# Designing a minibinder for a Streptomyces LysM protein

The target is the peptidoglycan-binding protein LysM from Streptomyces cyaneofuscatus, possibly one domain of it: MLKHIESVGLGRPDVFPEVQDDKITLKGKAGSQEEKEKLILASGNINGVATVDDQITVTGPAAQAARFVTVKADDNLPAIAESAYGDANKFRKVFEANRPMLGHPDKIYPGQVLRLTD

The starting design is a 66-residue minibinder: QIIDESELSKVILIPLSDNSYFLQFKYKGDLYFAFFKSDFEPKNDEDIFEVINELFENGYYFKLKR

Backbone model:
Amino acid sequence: MLKHIESVGLGRPDVFPEVQDDKITLKGKAGSQEEKEKLILASGNINGVATVDDQITVTGPAAQAARFVTVKADDNLPAIAESAYGDANKFRKVFEANRPMLGHPDKIYPGQVLRLTD
Amino acid sequence: QIIDESELSKVILIPLSDNSYFLQFKYKGDLYFAFFKSDFEPKNDEDIFEVINELFENGYYFKLKR
């Protein structure tokens, strides 16, 4: 018996998703900007989700908000980096901002949502 | 209720913080997701199955359109 999860139980989330067709609205709290961005990234990459409406309050230290882009047909990370940063050589920065959802820099697919950090 | 393990696929667990997680999975053709807190990180398939069972038992999940 896996007693740790059953004996402790699952804790309540601080985030409350609302699902409407292909839109997810995220409400609640996150302890950091990075946690909030991971919530948005995870939700936006669910197959069938077109839009994430971020209403999360960050309770931790202020940080630069990331941008999000949706992968288009025939996109690649260098092209996305060129568009976002003016520098195709920054594709590794894009890859690192999206681990572990991205396992390889060449393996992105249309409809994926990517986080772009500064 | 105990889920049918053979109908479970495409499991993605994303740690969000020290004790918070996002879980996505496909079950009997439908796509589900949940946010949950746990003091212990689910480390293997058995842990994840127990989490999913608890989510279903308590209704702590969201199902996307068919």

The target site includes a helix running through Glu35, Lys38, Leu39 and Ala42, strand residues Pro17, Val19 and Ile24, and loops carrying Leu10 to Asp14, Ile46, Pro100 and Met101. Every structure and outcome here is computed, not measured. Each step mutates the parent, the best binder so far, and is compared with it.

## Step 1

Binder Ser17, in the first strand, grazes target Glu35, while Val51, in the helix, packs against target Leu10. What follows from changing serine 17 to lysine and valine 51 to aspartate?

Result: Predicted binding is greatly reduced, and the parent stays. No reliable pose emerges. A charge beside nonpolar Leu10 may be costly, but the mutations are not tested separately.

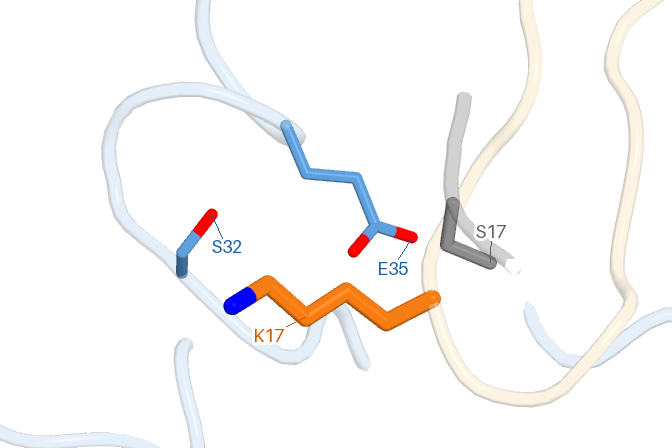
Serine 17 to lysine near target Ser32 and Glu35, with the old side chain gray, the new one orange and target residues blue. Only one of the repeated predictions is pictured each time, with dashes for its possible hydrogen bonds; the text follows the consensus of the predictions, so the two can differ.

## Step 2

In the fourth strand, binder Phe62 rests on target Pro17, and Leu64 on target Ile46 and Val49. How does the design fare with phenylalanine 62 to tyrosine and leucine 64 to isoleucine?

Result: Predicted binding is improved, making this the parent. Tyr62 keeps Pro17, while Ile64 touches only Ile46. The contacts do not explain the gain, though isoleucine generally suits strands.

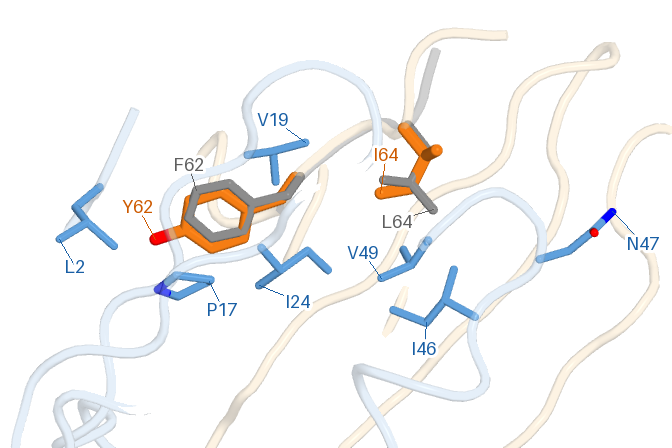
Phenylalanine 62 to tyrosine and leucine 64 to isoleucine, with target Pro17, Val19, Ile46 and Val49.

## Step 3

Binder loop residue Tyr60 contacts target Leu2, Ile5 and Pro13. What does tyrosine 60 to phenylalanine do?

Result: Predicted binding is essentially unchanged, so the parent remains. Phe60 has no lasting target contact, and binder Ile14 loses target Met101. These contacts appear dispensable.

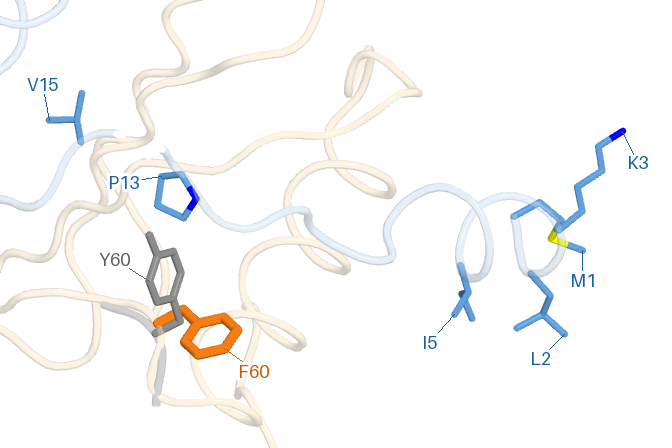
Tyrosine 60 to phenylalanine, with target Leu2, Ile5 and Pro13.

## Step 4

Binder Leu16, in the first strand, lies against target Lys38 and Leu39. What is the effect of leucine 16 to methionine?

Result: The mutation is dropped because predicted binding is reduced. Met16 touches the same residues, and the hydrogen bond to target Glu35 passes from binder Ser20 to Ser17. Branched leucine may fit this helix better than flexible methionine.

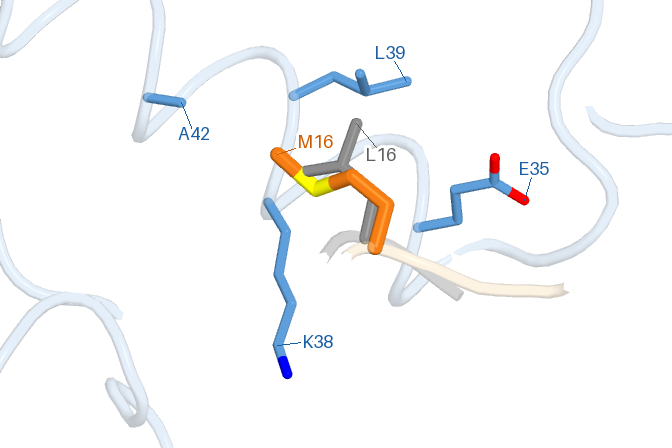
Leucine 16 to methionine, with target Glu35, Lys38, Leu39 and Ala42.

## Step 5

Binder Phe35, in the third strand, meets target Pro17, Leu26 and Leu39. What happens with phenylalanine 35 to isoleucine?

Result: This becomes the parent, as predicted binding is improved. Ile35 keeps Pro17 and Leu39 and trades Leu26 for Pro13, which binder Lys37 now also touches. The smaller side chain may let the strand settle against the target loop.

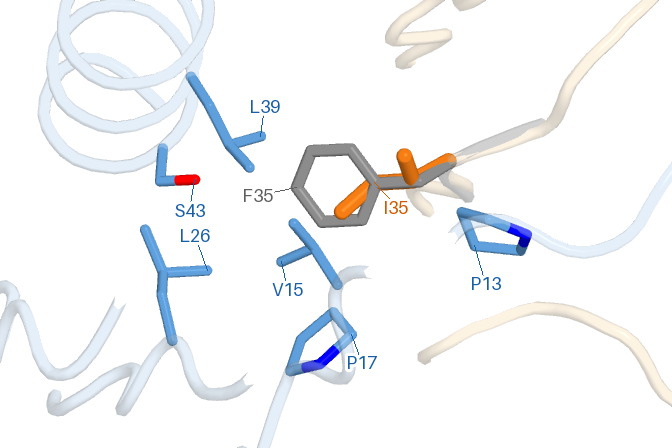
Phenylalanine 35 to isoleucine, with target Pro13, Pro17, Leu26 and Leu39.

## Step 6

Binder helix residue Ile52 makes no consistent target contact. How does isoleucine 52 to valine compare?

Result: With predicted binding about the same, the parent is retained. Val52 also stays off the interface, probably explaining the tolerance.

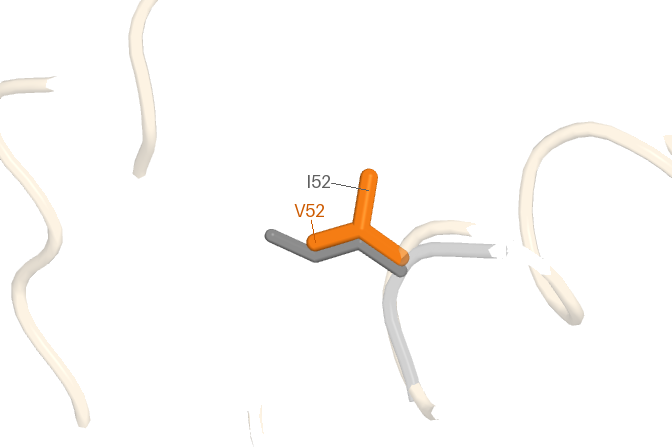
Isoleucine 52 to valine, with no target residue close enough to draw.

## Step 7

Binder Leu16 touches target Lys38 and Leu39. Binder Phe36, in the third strand, and Glu54, in the helix, share target Leu10, with Glu54 also reaching Val8. What comes of leucine 16 to methionine, phenylalanine 36 to histidine and glutamate 54 to aspartate?

Result: Predicted binding is sharply reduced, and all are discarded. Met16 trades Lys38 for Glu35, His36 only brushes the loop, and Asp54 retains just Val8. Binder Asp18 also approaches the like-charged target Asp14. Uncovering Leu10 plausibly adds to methionine's cost.

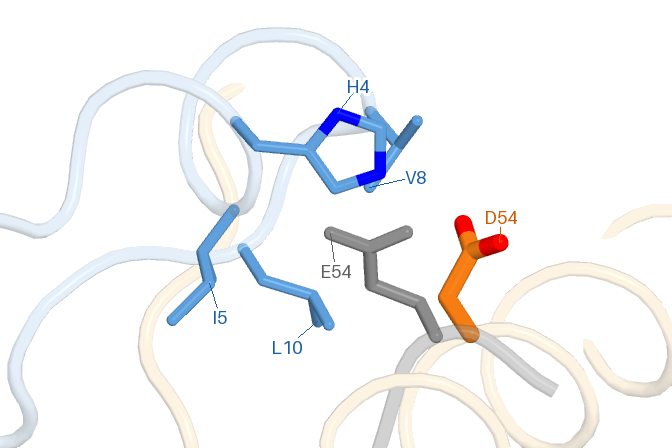
Glutamate 54 to aspartate, with target His4, Ile5, Val8 and Leu10.

## Step 8

Binder Lys63, in the fourth strand, makes glancing contact with target Val19. What does lysine 63 to glutamate bring?

Result: Predicted binding is effectively unchanged, and the parent stands. Glu63 remains peripheral, although binder Ile64 gains Val19. Charge seems to matter little here.

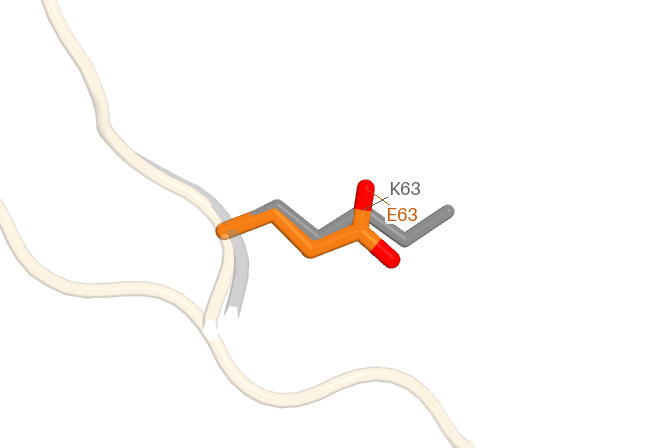
Lysine 63 to glutamate, with no target residue near enough to show.

## Step 9

Binder Ile14, in the first strand, contacts target Ala42, Pro100 and Met101. In the second strand, Ser20 hydrogen-bonds to target Glu35 and Gln24 lies on target Ile46. What follows from isoleucine 14 to valine, serine 20 to asparagine and glutamine 24 to asparagine?

Result: Predicted binding is reduced, so none is kept. Val14 loses Ala42, Asn20 bonds to target Asp14 instead, and Asn24 keeps Ile46. Lost packing may contribute, as may binder Asp18 nearing Asp14.

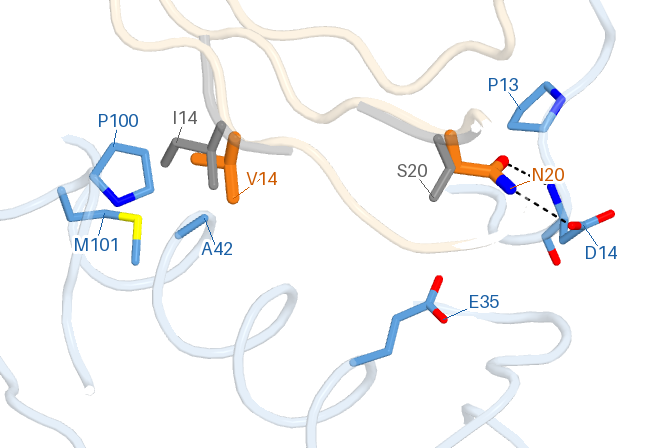
Isoleucine 14 to valine and serine 20 to asparagine, with target Asp14, Glu35, Ala42, Pro100 and Met101.

## Step 10

Binder Leu16 sits on target Lys38 and Leu39, and loop residue Ser38 skims target Gly9 and Leu10. How do leucine 16 to methionine and serine 38 to glycine fare together?

Result: The parent stays, since predicted binding is greatly reduced. Met16 again exchanges Lys38 for Glu35, and Gly38 makes little contact. Binder Lys37 loses its salt bridge to target Asp14, and binder Val51 leaves Leu10. Glycine may loosen the loop, compounding methionine's effect.

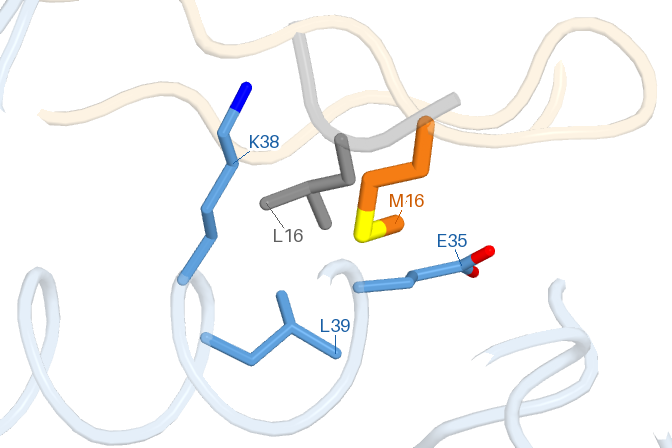
Leucine 16 to methionine, with target Glu35, Lys38 and Leu39.

## Step 11

In this parent, binder helix residue Asp47 has no persistent target contact. What does aspartate 47 to glutamate do?

Result: Predicted binding is practically unchanged, and the mutation is left out. Glu47 keeps the charge and likewise finds no partner.

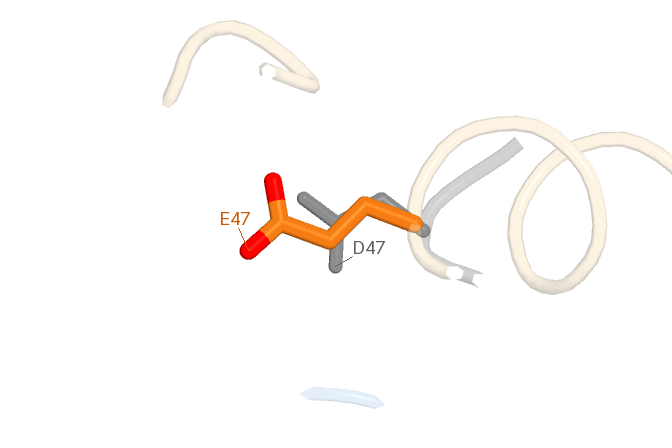
Aspartate 47 to glutamate, with no target residue within drawing range.

## Step 12

Binder loop residue Asn19 has no regular target contact, Gln24 meets target Ile46, and Tyr62 covers target Pro17 and Val19. What happens with asparagine 19 to glycine, glutamine 24 to asparagine and tyrosine 62 to histidine?

Result: Predicted binding is strongly reduced, leaving the parent in place. The mutated positions keep their contacts, but binder Ile14, Leu16 and Ser20 lose target Ala42, Lys38 and Glu35, respectively. The sheet may have shifted, though no single mutation can be blamed.

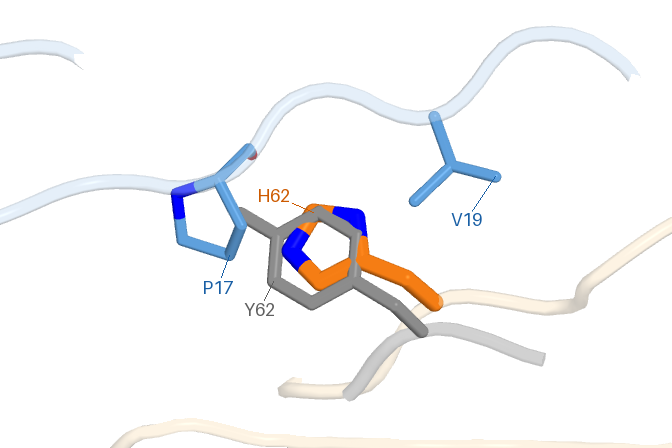
Tyrosine 62 to histidine, with target Pro17 and Val19.

## Step 13

Binder Pro15, in the first strand, lightly touches target Lys38 and Pro100. Helix residue Asn53 lacks a steady partner, and Tyr60 rests on target Pro13. What comes of proline 15 to arginine, asparagine 53 to aspartate and tyrosine 60 to methionine?

Result: Predicted binding is improved, and all are carried forward. Arg15 forms a backbone hydrogen bond with Lys38, Met60 packs against target Arg12, and Asp53 remains unengaged. Binder Ser20 loses its bond to target Glu35. Replacing proline frees a backbone NH and may regularize the strand, but the credit cannot be divided.

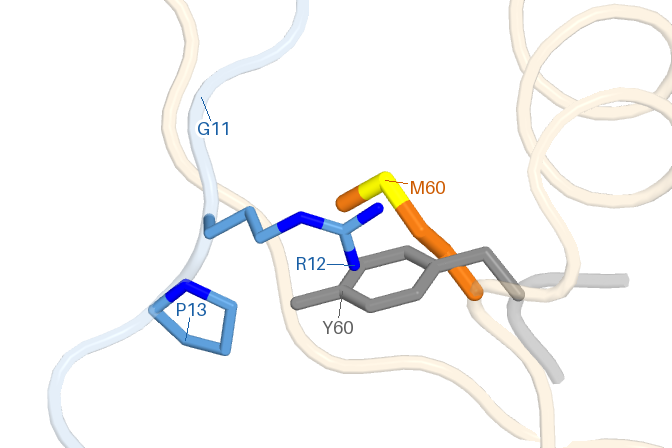
Tyrosine 60 to methionine, with target Gly11, Arg12 and Pro13.

## Step 14

Binder Phe22, in the second strand, packs against target Ala42 and Ile46. In the helix, Glu50 has no stable target contact and Val51 meets target Leu10. What is the effect of phenylalanine 22 to tyrosine, glutamate 50 to aspartate and valine 51 to leucine?

Result: These are discarded, with predicted binding greatly reduced. Tyr22 trades Ile46 for Leu39, Leu51 scarcely reaches Leu10, and Asp50 stays unengaged. Binder Ile14 and Gln24 lose Ala42 and Ile46, respectively. The hydroxyl or the larger leucine may disturb closely fitted nonpolar patches.

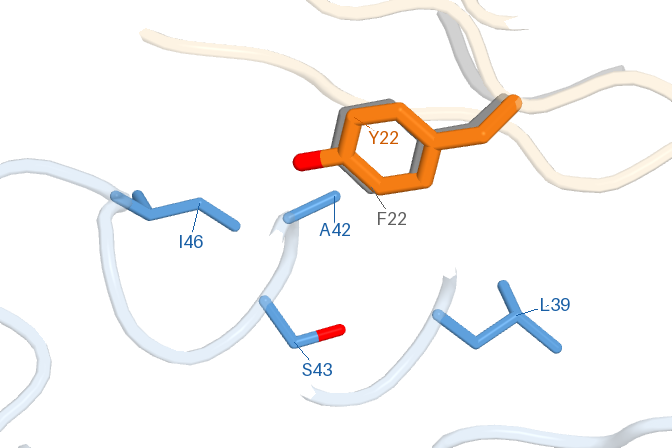
Phenylalanine 22 to tyrosine, with target Leu39, Ala42, Ser43 and Ile46.

## Step 15

Binder Ile14 contacts target Ala42, Pro100 and Met101, Ser20 grazes target Glu35, and third-strand Leu31 meets target Ile46 and Asn47. What follows from isoleucine 14 to glutamine, serine 20 to arginine and leucine 31 to phenylalanine?

Result: Predicted binding is reduced, and the parent is kept. Arg20 forms a salt bridge with Glu35, but Gln14 retains only Pro100 and Phe31 only Asn47. Binder Lys37 loses its bridge to target Asp14, and binder Ile64 leaves Ile46. These losses apparently outweigh the new charge pair.

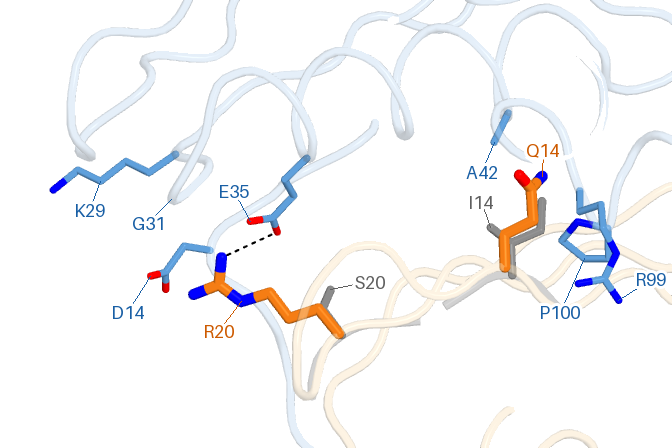
Isoleucine 14 to glutamine and serine 20 to arginine, with target Glu35, Ala42 and Pro100.

## Step 16

Binder Asp47 still lacks a steady target contact. How does aspartate 47 to glutamate fare in this parent?

Result: Again predicted binding is about the same, and the parent remains. Glu47 engages nothing consistently, suggesting that either acid serves.

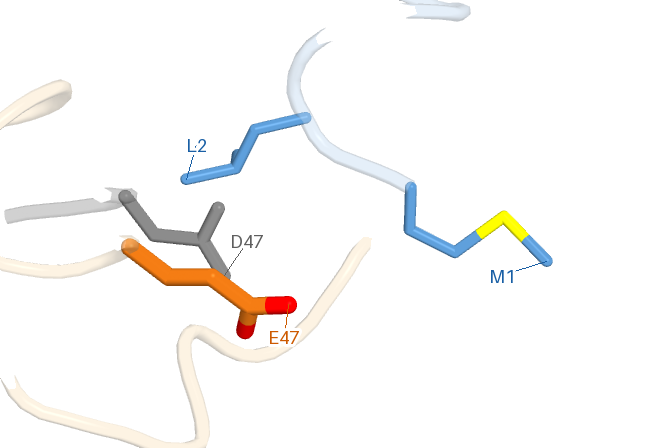
Aspartate 47 to glutamate, with target Met1 and Leu2.

## What the target wants

The best design combines the mutations of steps 2, 5 and 13: QIIDESELSKVILIRLSDNSYFLQFKYKGDLYFAIFKSDFEPKNDEDIFEVIDELFENGMYYKIKR

Its predicted binding is greatly improved over the start, and its modelled interface is confident.

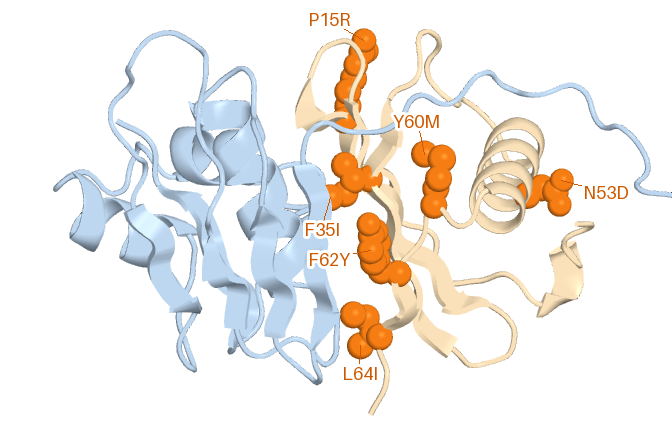
The final complex, with the target pale blue, the binder pale orange and side chains that differ from the start as orange spheres.

The predictions favor a largely nonpolar binder sheet. Binder Ile14, Leu16 and Phe22 cover the target helix, while Phe22, Gln24, Leu31, Phe33 and Ile64 surround target Ile46. Binder Phe33, Ile35 and Tyr62 meet target Pro17, with isoleucine preferred over phenylalanine at 35. Target Leu10 is enclosed by binder Phe36, Val51, Glu54 and Leu55.

Polar support comes from binder Lys37, which pairs backbones with target Gly11 and forms a salt bridge with target Asp14, and from the backbone of binder Arg15. Conservative changes at binder positions 47 and 52, and charge reversal at 63, make little predicted difference.

The predictions argue against methionine at binder position 16. Less certainly, because the mutations came in groups, they disfavor smaller or polar residues at 14, replacing Phe22 or Val51, and uncovering target Leu10 or Ile46.